Interviewer: The target is a DCC family thiol-disulfide oxidoreductase from Flavobacterium ammonificans: MQHLPQHKKIILFDGLCNLCDATVQFIIKRDTKDVFRFVSLQSDLGRELLQKLPIEFQLTDSAILYESEKVFFYKSQAFFEIVKSIGGIYYCLLIFKLLPNTITNAVYDFIAKNRYRWWGKKESCLVPSKDLQSKFLG

The starting design is a 67-residue minibinder: PPAYAAALVAQVAAVLEVRREERRVGKKKGKEERERAVTKTATKAMLKAFFFLAYLDDLLDEERKKN

Co-folded model of the target and the binder:
Amino acid sequence: MQHLPQHKKIILFDGLCNLCDATVQFIIKRDTKDVFRFVSLQSDLGRELLQKLPIEFQLTDSAILYESEKVFFYKSQAFFEIVKSIGGIYYCLLIFKLLPNTITNAVYDFIAKNRYRWWGKKESCLVPSKDLQSKFLG
Amino acid sequence: PPAYAAALVAQVAAVLEVRREERRVGKKKGKEERERAVTKTATKAMLKAFFFLAYLDDLLDEERKKN
Repeated sequence: MQHLPQHKKIILFDGLCNLCDATVQFIIKRDTKDVFRFVSLQSDLGRELLQKLPIEFQLTDSAILYESEKVFFYKSQAFFEIVKSIGGIYYCLLIFKLLPNTITNAVYDFIAKNRYRWWGKKESCLVPSKDLQSKFLG
Repeated sequence: PPAYAAALVAQVAAVLEVRREERRVGKKKGKEERERAVTKTATKAMLKAFFFLAYLDDLLDEERKKN
């Protein structure tokens, strides 16, 4: 088992995606409790963690929120858990949980399949600034 | 506070818009056509609701900086 920081929530993200890059920056700015850490799915650690998850997570083109060996989320459920942790005015977004998961996941999938077309793709993963490097595990 | 009330109203309005679209399309044939129409409406509503919250968050931060 890899040595992961205790009491932190790990977000597995697409390091080649500009939308994901912007989303990571958004979360870091608002993570006042310092509970999030980030792992690129293109990193060795990201691939290793992904392989330990149920097959549905491995086959899905989605960011993943890993909280523990038994608690992990993808698609809209990961989004809602991140929003819950950030809190504040963003807590109002949880009202969308009143919609069926089929709809919220379809929204997630629609955005995800168009993420490169709408926001662009990097040729290589960007290295985070020195101020933020401690929040990235791979 | 008034910003939080505005935020909640906007999010509720977005949910109601999606439910209205579900009812409109629910009378149509074909699961795929229904899902596509509802997904497009829901995507627009949820993105608009999110960016409204980001806008309010920025305004609240600017108010704190003035004081």

How does it sit?

Designer: Two binder helices lie across a largely hydrophobic, helical patch. The first follows the target from Gly88 to Ile103. The second covers target residues including Phe26, Phe96 and Phe110, and its Asp57 forms a salt bridge with target Arg30. All the structures and outcomes here are computed predictions, unverified by measurement.

Interviewer: Take Glu22→Asp/Leu53→Tyr/Asp57→Val. Binder Glu22 touches target Ile103, Leu53 rests on Ile89, Tyr90 and Leu93, and Asp57 bonds with Arg30 and Tyr90. How would you describe the impact on binding?

Designer: Strongly negative, most likely, against the reference, meaning the best design so far. The mutant has no reliable pose. Valine cannot make aspartate's polar bonds, and tyrosine may crowd its site, but their effects cannot be separated.

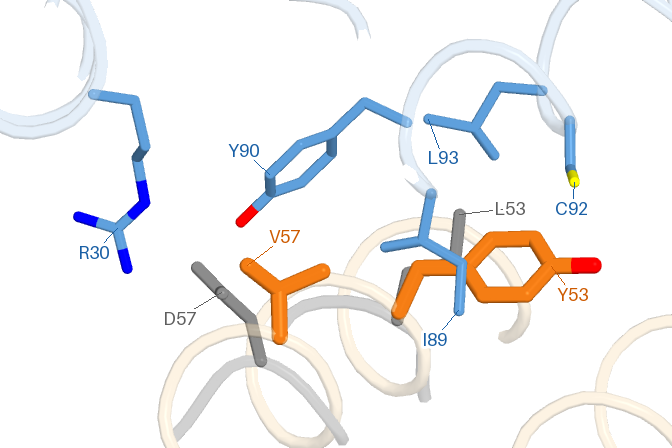
Leu53→Tyr/Asp57→Val near target Arg30, Ile89, Tyr90 and Leu93, with old side chains gray, new ones orange and target residues blue. Here and below, any dashes link polar atoms that lie close in one sampled model; a bond that most other predictions lack is treated as absent in the text.

Interviewer: Binder Phe50 sits against target Phe26, Tyr90 and Leu93, and Leu56 against Ile89. Is Phe50→Tyr/Leu56→Lys better or worse than the reference?

Designer: Much worse, by prediction, with no dependable placement. Both edits bring polar groups to greasy contacts, which may be costly in combination.

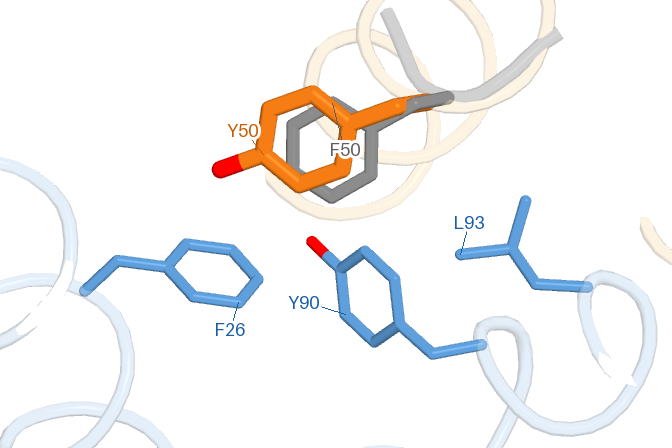
Phe50→Tyr beside target Phe26, Tyr90 and Leu93.

Interviewer: Explain what Tyr4→Phe/Phe50→Leu does. Binder Tyr4 lies on target Gly88 and Ile89, and Phe50 is in the site just described.

Designer: It is expected to impair binding. Phe4 shifts to target Cys92, while Leu50 only grazes the ring's former partners. Leucine may be too small to fill that space.

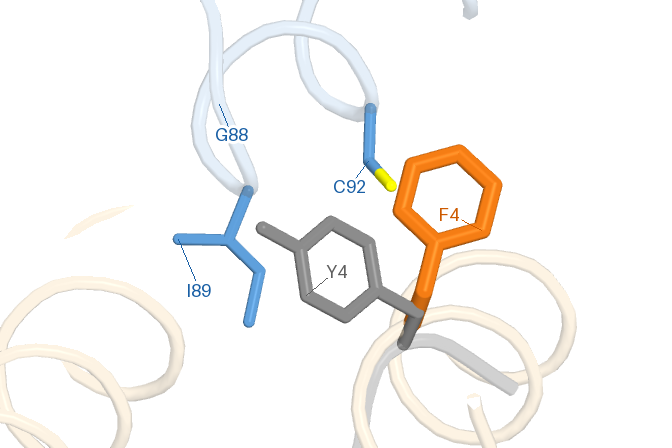
Tyr4→Phe with target Gly88, Ile89 and Cys92.

Interviewer: Binder Val38 touches target Ile103, and Leu53 covers Ile89, Tyr90 and Leu93. What is the impact of Val38→Asn/Leu53→Tyr?

Designer: Very negative, most likely. No trustworthy pose emerges, as in the earlier mutant with Tyr53. That casts suspicion on the bulky ring, though polar asparagine is also a poor partner for isoleucine.

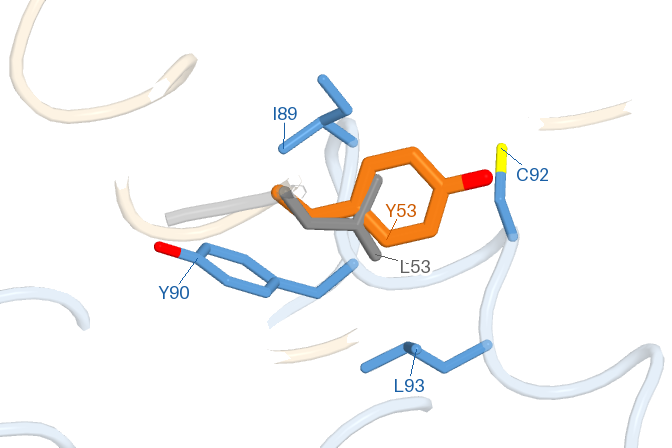
Leu53→Tyr among target Ile89, Tyr90, Cys92 and Leu93.

Interviewer: Binder Met46 rests on target Phe96 and Val107, and Asp58 skims Arg30. Tell me whether Met46→Trp/Asp58→Ser binds better or worse.

Designer: Worse, in the prediction. Trp46 keeps those partners and adds target Phe79, Phe80 and Thr104, but Ser58 makes no lasting contact. Binder Glu22 also leaves Ile103, and Phe50 leaves Leu93. The large ring may gain its contacts by disturbing the fit elsewhere.

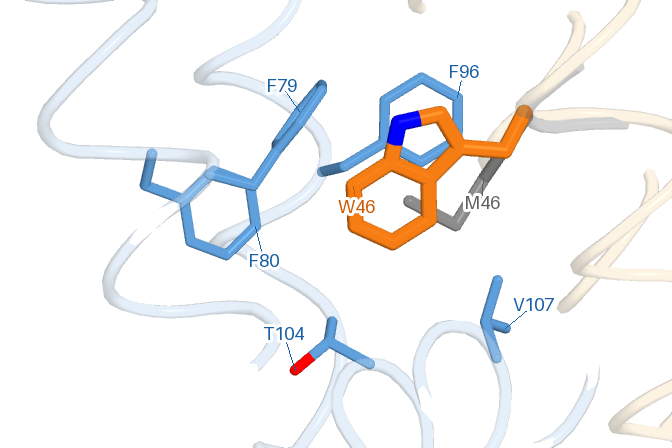
Met46→Trp with target Phe79, Phe80, Phe96, Thr104 and Val107.

Interviewer: What does Val12→Leu/Val18→Arg/Ala54→Gly do? The old residues touch target Ile95, Leu99 and, faintly, Tyr90, respectively.

Designer: It severely impairs predicted binding, leaving the pose uncertain. Arginine brings charge to a hydrophobic contact and glycine tends to loosen helices, so there are several plausible causes.

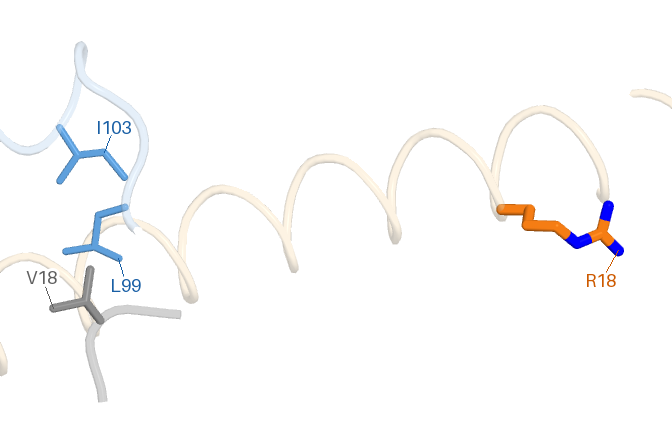
Val18→Arg laid onto the reference's pose, near target Leu99 and Ile103.

Interviewer: Binder Leu56 contacts target Ile89, and Asp57 bonds with Arg30 and Tyr90. How would you describe Leu56→Ile/Asp57→Met?

Designer: Strongly negative, most likely, with no convincing pose. Like valine, methionine cannot replace the aspartate's salt bridge and hydrogen bond. Isoleucine, which branches close to the backbone and suits helices less than leucine, could also contribute.

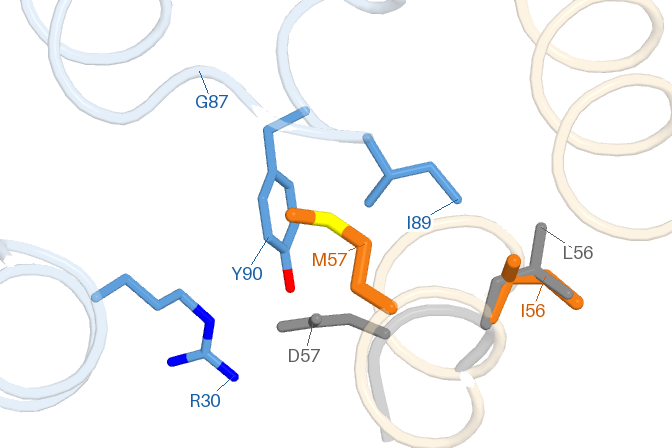
Leu56→Ile/Asp57→Met laid onto the reference's pose, near target Arg30, Ile89 and Tyr90.

Interviewer: Tyr4→Phe/Phe50→Tyr alters the binder's contacts with target Gly88 and Ile89, and with Phe26, Tyr90 and Leu93. Better or worse?

Designer: Predicted to be worse. Phe4 again moves to target Cys92, and Tyr50 keeps only Phe26. Both mutants with Phe4 fall behind, but both also change position 50, so the cause stays open.

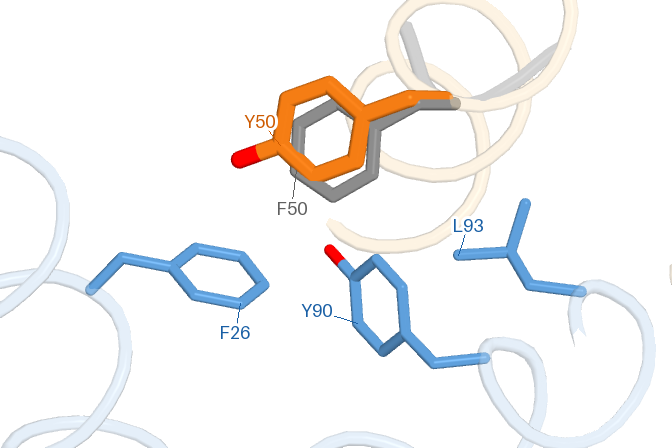
Phe50→Tyr with target Phe26, Tyr90 and Leu93.

Interviewer: Explain what Tyr4→Glu/Val18→Ile does, given that binder Tyr4 covers target Gly88 and Ile89 while Val18 meets Leu99.

Designer: It leaves predicted binding about unchanged. Ile18 preserves the hydrophobic contact with target Leu99, while Glu4 has no steady partner. Tyr4's packing therefore seems dispensable, unless isoleucine offsets its loss.

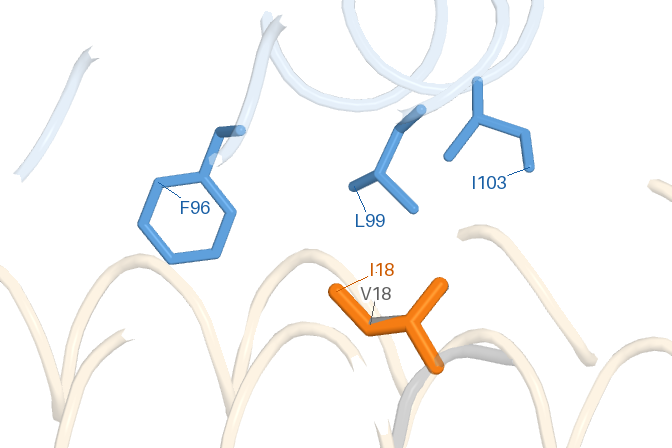
Val18→Ile near target Phe96, Leu99 and Ile103.

Interviewer: Binder Val15 lies on target Ile95 and Phe96, and Val38 on Ile103. What impact does Val15→Leu/Val38→Leu have?

Designer: Positive, most likely, and this mutant becomes the reference. Both leucines keep the old partners, and Leu15 also reaches target Leu99, although binder Leu53 loses Ile89. Longer reach and leucine's preference for helices could both help; neither edit can take the credit alone.

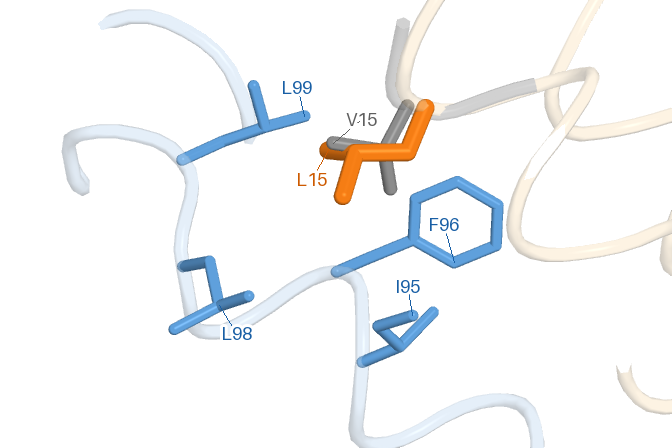
Val15→Leu with target Ile95, Phe96, Leu98 and Leu99.

Interviewer: Binder Pro1 has no regular partner, Gln11 touches target Cys92, and Thr39 meets Ala106 and Phe110. Is Pro1→Ser/Gln11→Ala/Thr39→Val better or worse than this new reference?

Designer: Better, by prediction, so all three edits carry forward. Ser1 stays free, and Ala11 and Val39 keep the same partners. Binder Leu53 regains target Ile89, while Ala49, Phe50 and Leu56 lose their packing on Phe96, Tyr90 and Ile89, respectively. Shedding polar groups at 11 and 39 plausibly suits the nonpolar surface.

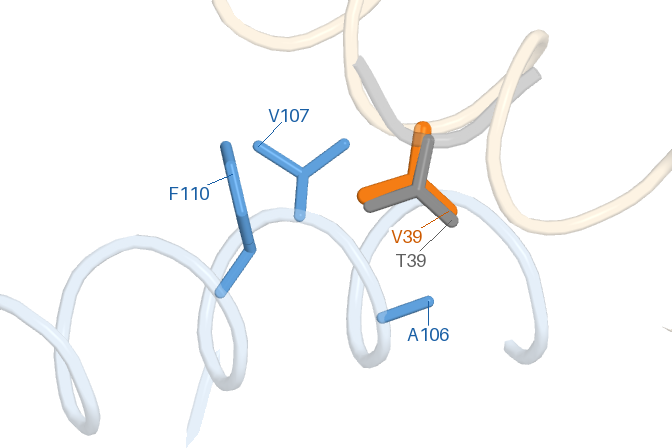
Thr39→Val beside target Ala106, Val107 and Phe110.

Interviewer: Binder Ala49 now only brushes target Phe96, as Ala54 does Phe26 and Tyr90. What does Ala49→Glu/Ala54→Ile do?

Designer: It leaves expected binding about the same, and the reference stays. Glu49 reaches target Phe96 and Ile54 reaches Phe26, while binder Phe50 and Leu56 recover their lost contacts. However, binder Leu8 leaves Cys92 and Asp58 loses a salt bridge to Arg30, so gains and losses may cancel.

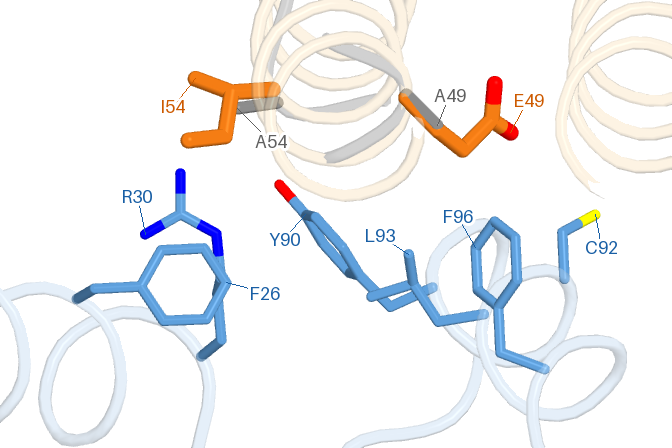
Ala49→Glu/Ala54→Ile near target Phe26, Arg30, Tyr90 and Phe96.

Interviewer: How would you describe Ala7→Leu/Glu22→Tyr? Binder Ala7 sits on target Ile89, and Glu22 lightly touches Pro100 and Ile103.

Designer: Very negative, most likely. Leu7 adds target Cys92, but Tyr22 finds no stable partner. Binder Leu8 and Ala11 come off Cys92, and Val18 off Leu99, even as the second helix gains some packing. The extra bulk may shift the first helix out of place.

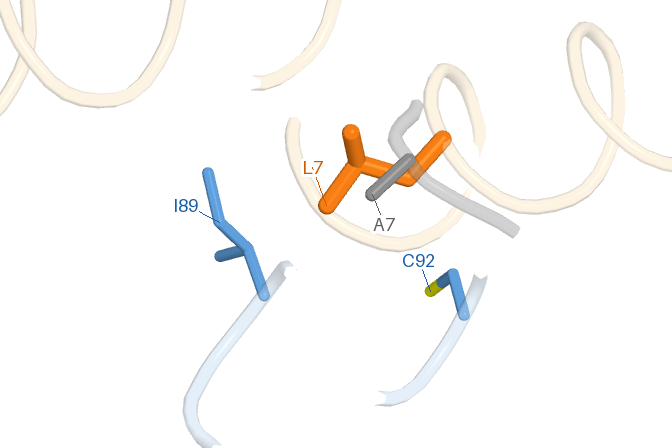
Ala7→Leu against target Ile89 and Cys92.

Interviewer: Binder Leu38 rests on target Ile103, and Leu56 grazes Ile89. Tell me whether Leu38→His/Leu56→Ile comes out better or worse.

Designer: Far worse, in the prediction. Yet His38 still meets target Ile103, Ile56 sits against Ile89 and binder Phe50 regains Tyr90, so the contacts don't explain it. A polar residue at 38 and isoleucine at 56 have each appeared in another poor mutant, making both suspect.

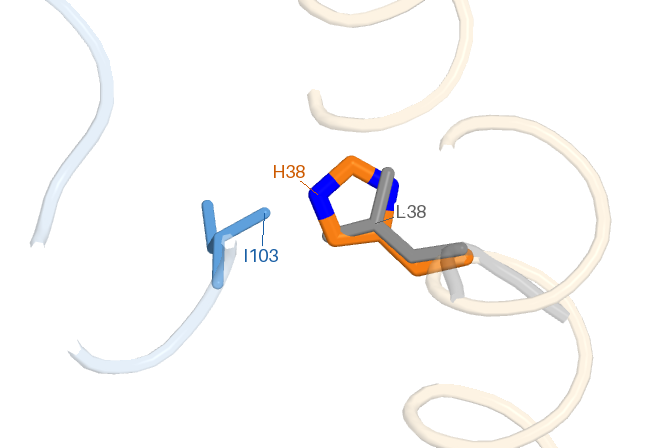
Leu38→His beside target Ile103.

Interviewer: Explain what Lys28→Met/Leu53→Val does. Binder Lys28 is in a loop with no steady target contact, and Leu53 covers Ile89, Tyr90 and Leu93.

Designer: It is predicted to enhance binding, giving a new reference. Met28 stays off the target, and Val53 keeps leucine's partners. Binder Ala7 gains target Cys92 as Leu8 and Ala11 lose it, Ala49 gains Phe96, and Phe50 reaches Phe79. A smaller residue at 53 may let the helix settle, consistent with the tyrosine results, though an indirect effect of Met28 is possible.

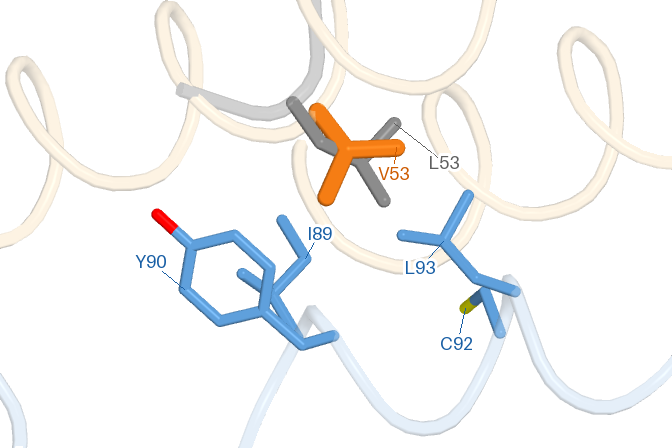
Leu53→Val among target Ile89, Tyr90, Cys92 and Leu93.

Interviewer: Binder Ala54 skims target Phe26 and Tyr90, while Leu59 has no lasting contact. What is the impact of Ala54→Val/Leu59→Glu?

Designer: Negligible, most likely, so neither edit is kept. Val54 meets target Phe26 and Glu59 stays free. As with isoleucine, extra packing at 54 brings no evident benefit.

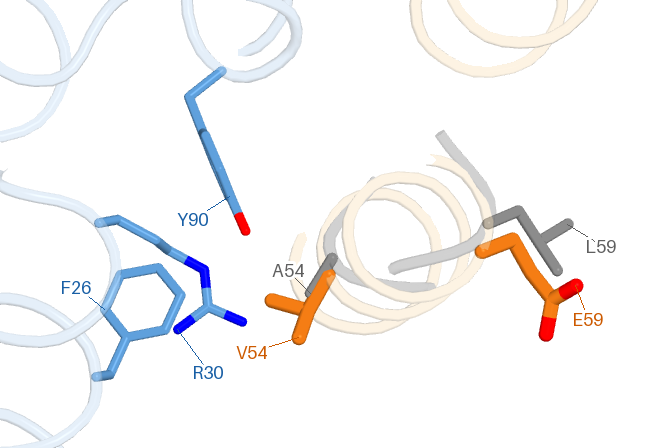
Ala54→Val/Leu59→Glu near target Phe26, Arg30 and Tyr90.

Interviewer: Binder Leu47 touches target Ile111, and Phe50 now meets Phe26, Phe79 and Leu93. Does Leu47→Val/Phe50→Tyr bind better or worse?

Designer: Neither; predicted binding looks about equal, and the reference stands. Val47 only brushes target Ile111, Tyr50 retains just Phe26, and binder Lys40 loses Phe110. So Tyr50 can be tolerated despite thinner packing. Its earlier setbacks may reflect the accompanying edits or the different surroundings.

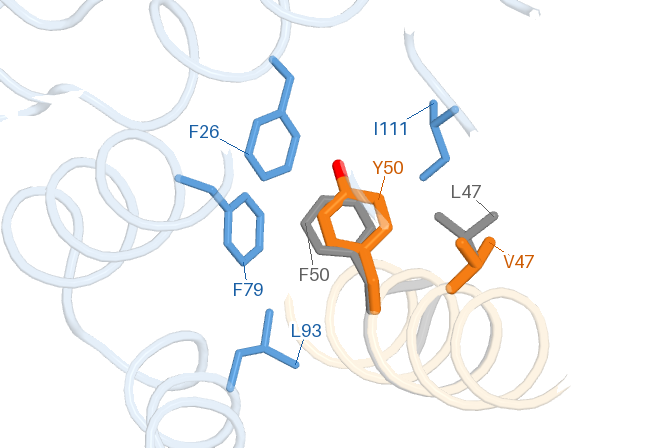
Leu47→Val/Phe50→Tyr with target Phe26, Phe79, Leu93 and Ile111.

Interviewer: What does Ala3→Phe/Lys40→Phe do? Binder Ala3 grazes target Ile89, and Lys40 lies against Phe110.

Designer: It leaves modelled binding essentially unchanged. Each new ring makes only glancing contact with the old partner, though binder Ala11 gains target Cys92 and Leu60 gains Ile89. These positions seem too peripheral to bury a ring, and the edits are not kept.

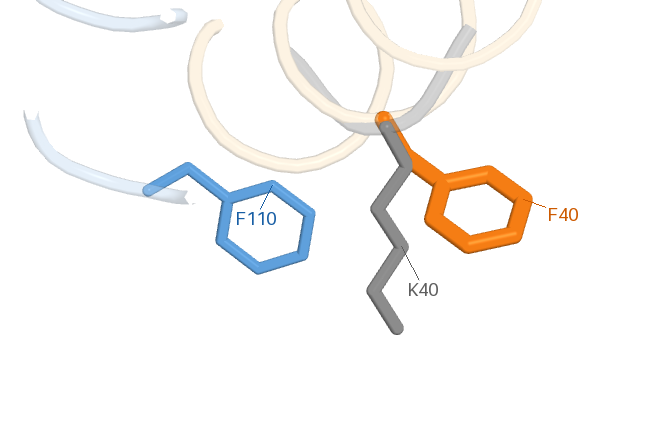
Lys40→Phe beside target Phe110.

Interviewer: Which design is best overall?

Designer: The one carrying Pro1→Ser/Gln11→Ala/Val15→Leu/Lys28→Met/Val38→Leu/Thr39→Val/Leu53→Val. It is predicted to bind far better than the start, with a confidently modelled interface. Its sequence is: SPAYAAALVAAVAALLEVRREERRVGKMKGKEERERALVKTATKAMLKAFFFVAYLDDLLDEERKKN

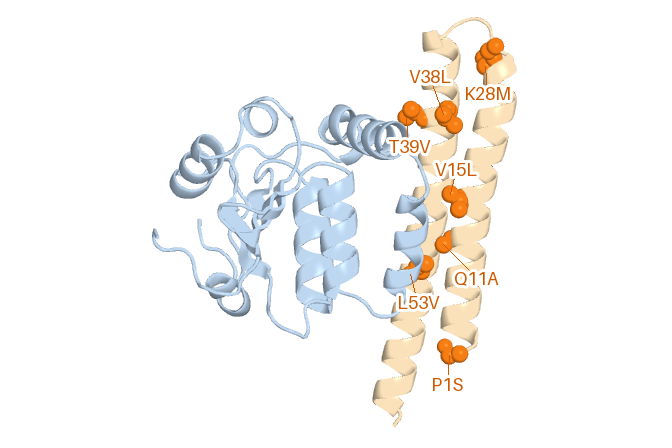
The final complex, with the target pale blue, the binder pale orange and side chains that differ from the start as orange spheres.

Interviewer: What does this target want from a binder?

Designer: The predictions favor two helices with closely fitting, mostly modest hydrophobic side chains, although edits always came in groups, so single preferences are inferred. On the first helix, that means alanine at 7 against target Ile89 and Cys92, leucine at 15 against Ile95 and Leu99, and valine or isoleucine at 18. Binder Arg19 adds a hydrogen bond to the backbone of target Leu98.

On the second helix, they favor Leu38 on target Ile103, Val39 on Ala106 and Phe110, Thr43 on Val107, Phe110 and Ile111, and flexible Met46 on Phe96 and Val107. Position 50 suits an aromatic ring facing target Phe26, and 53 a compact residue against Ile89, Tyr90 and Leu93. Binder Asp57 supplies the polar anchor to target Arg30 and Tyr90, with Asp58 also pairing with Arg30.

The predictions argue against extra bulk at binder positions 7, 46 and 53, polar residues at 18 and 38, and hydrophobic replacements for Asp57. Mutants that change Glu22 or Leu56 also fare badly, while enlarging 3, 40 or 54 appears to gain nothing. More contact alone does not mean better predicted binding, so each side chain is best judged by whether the rest of the interface stays seated around it.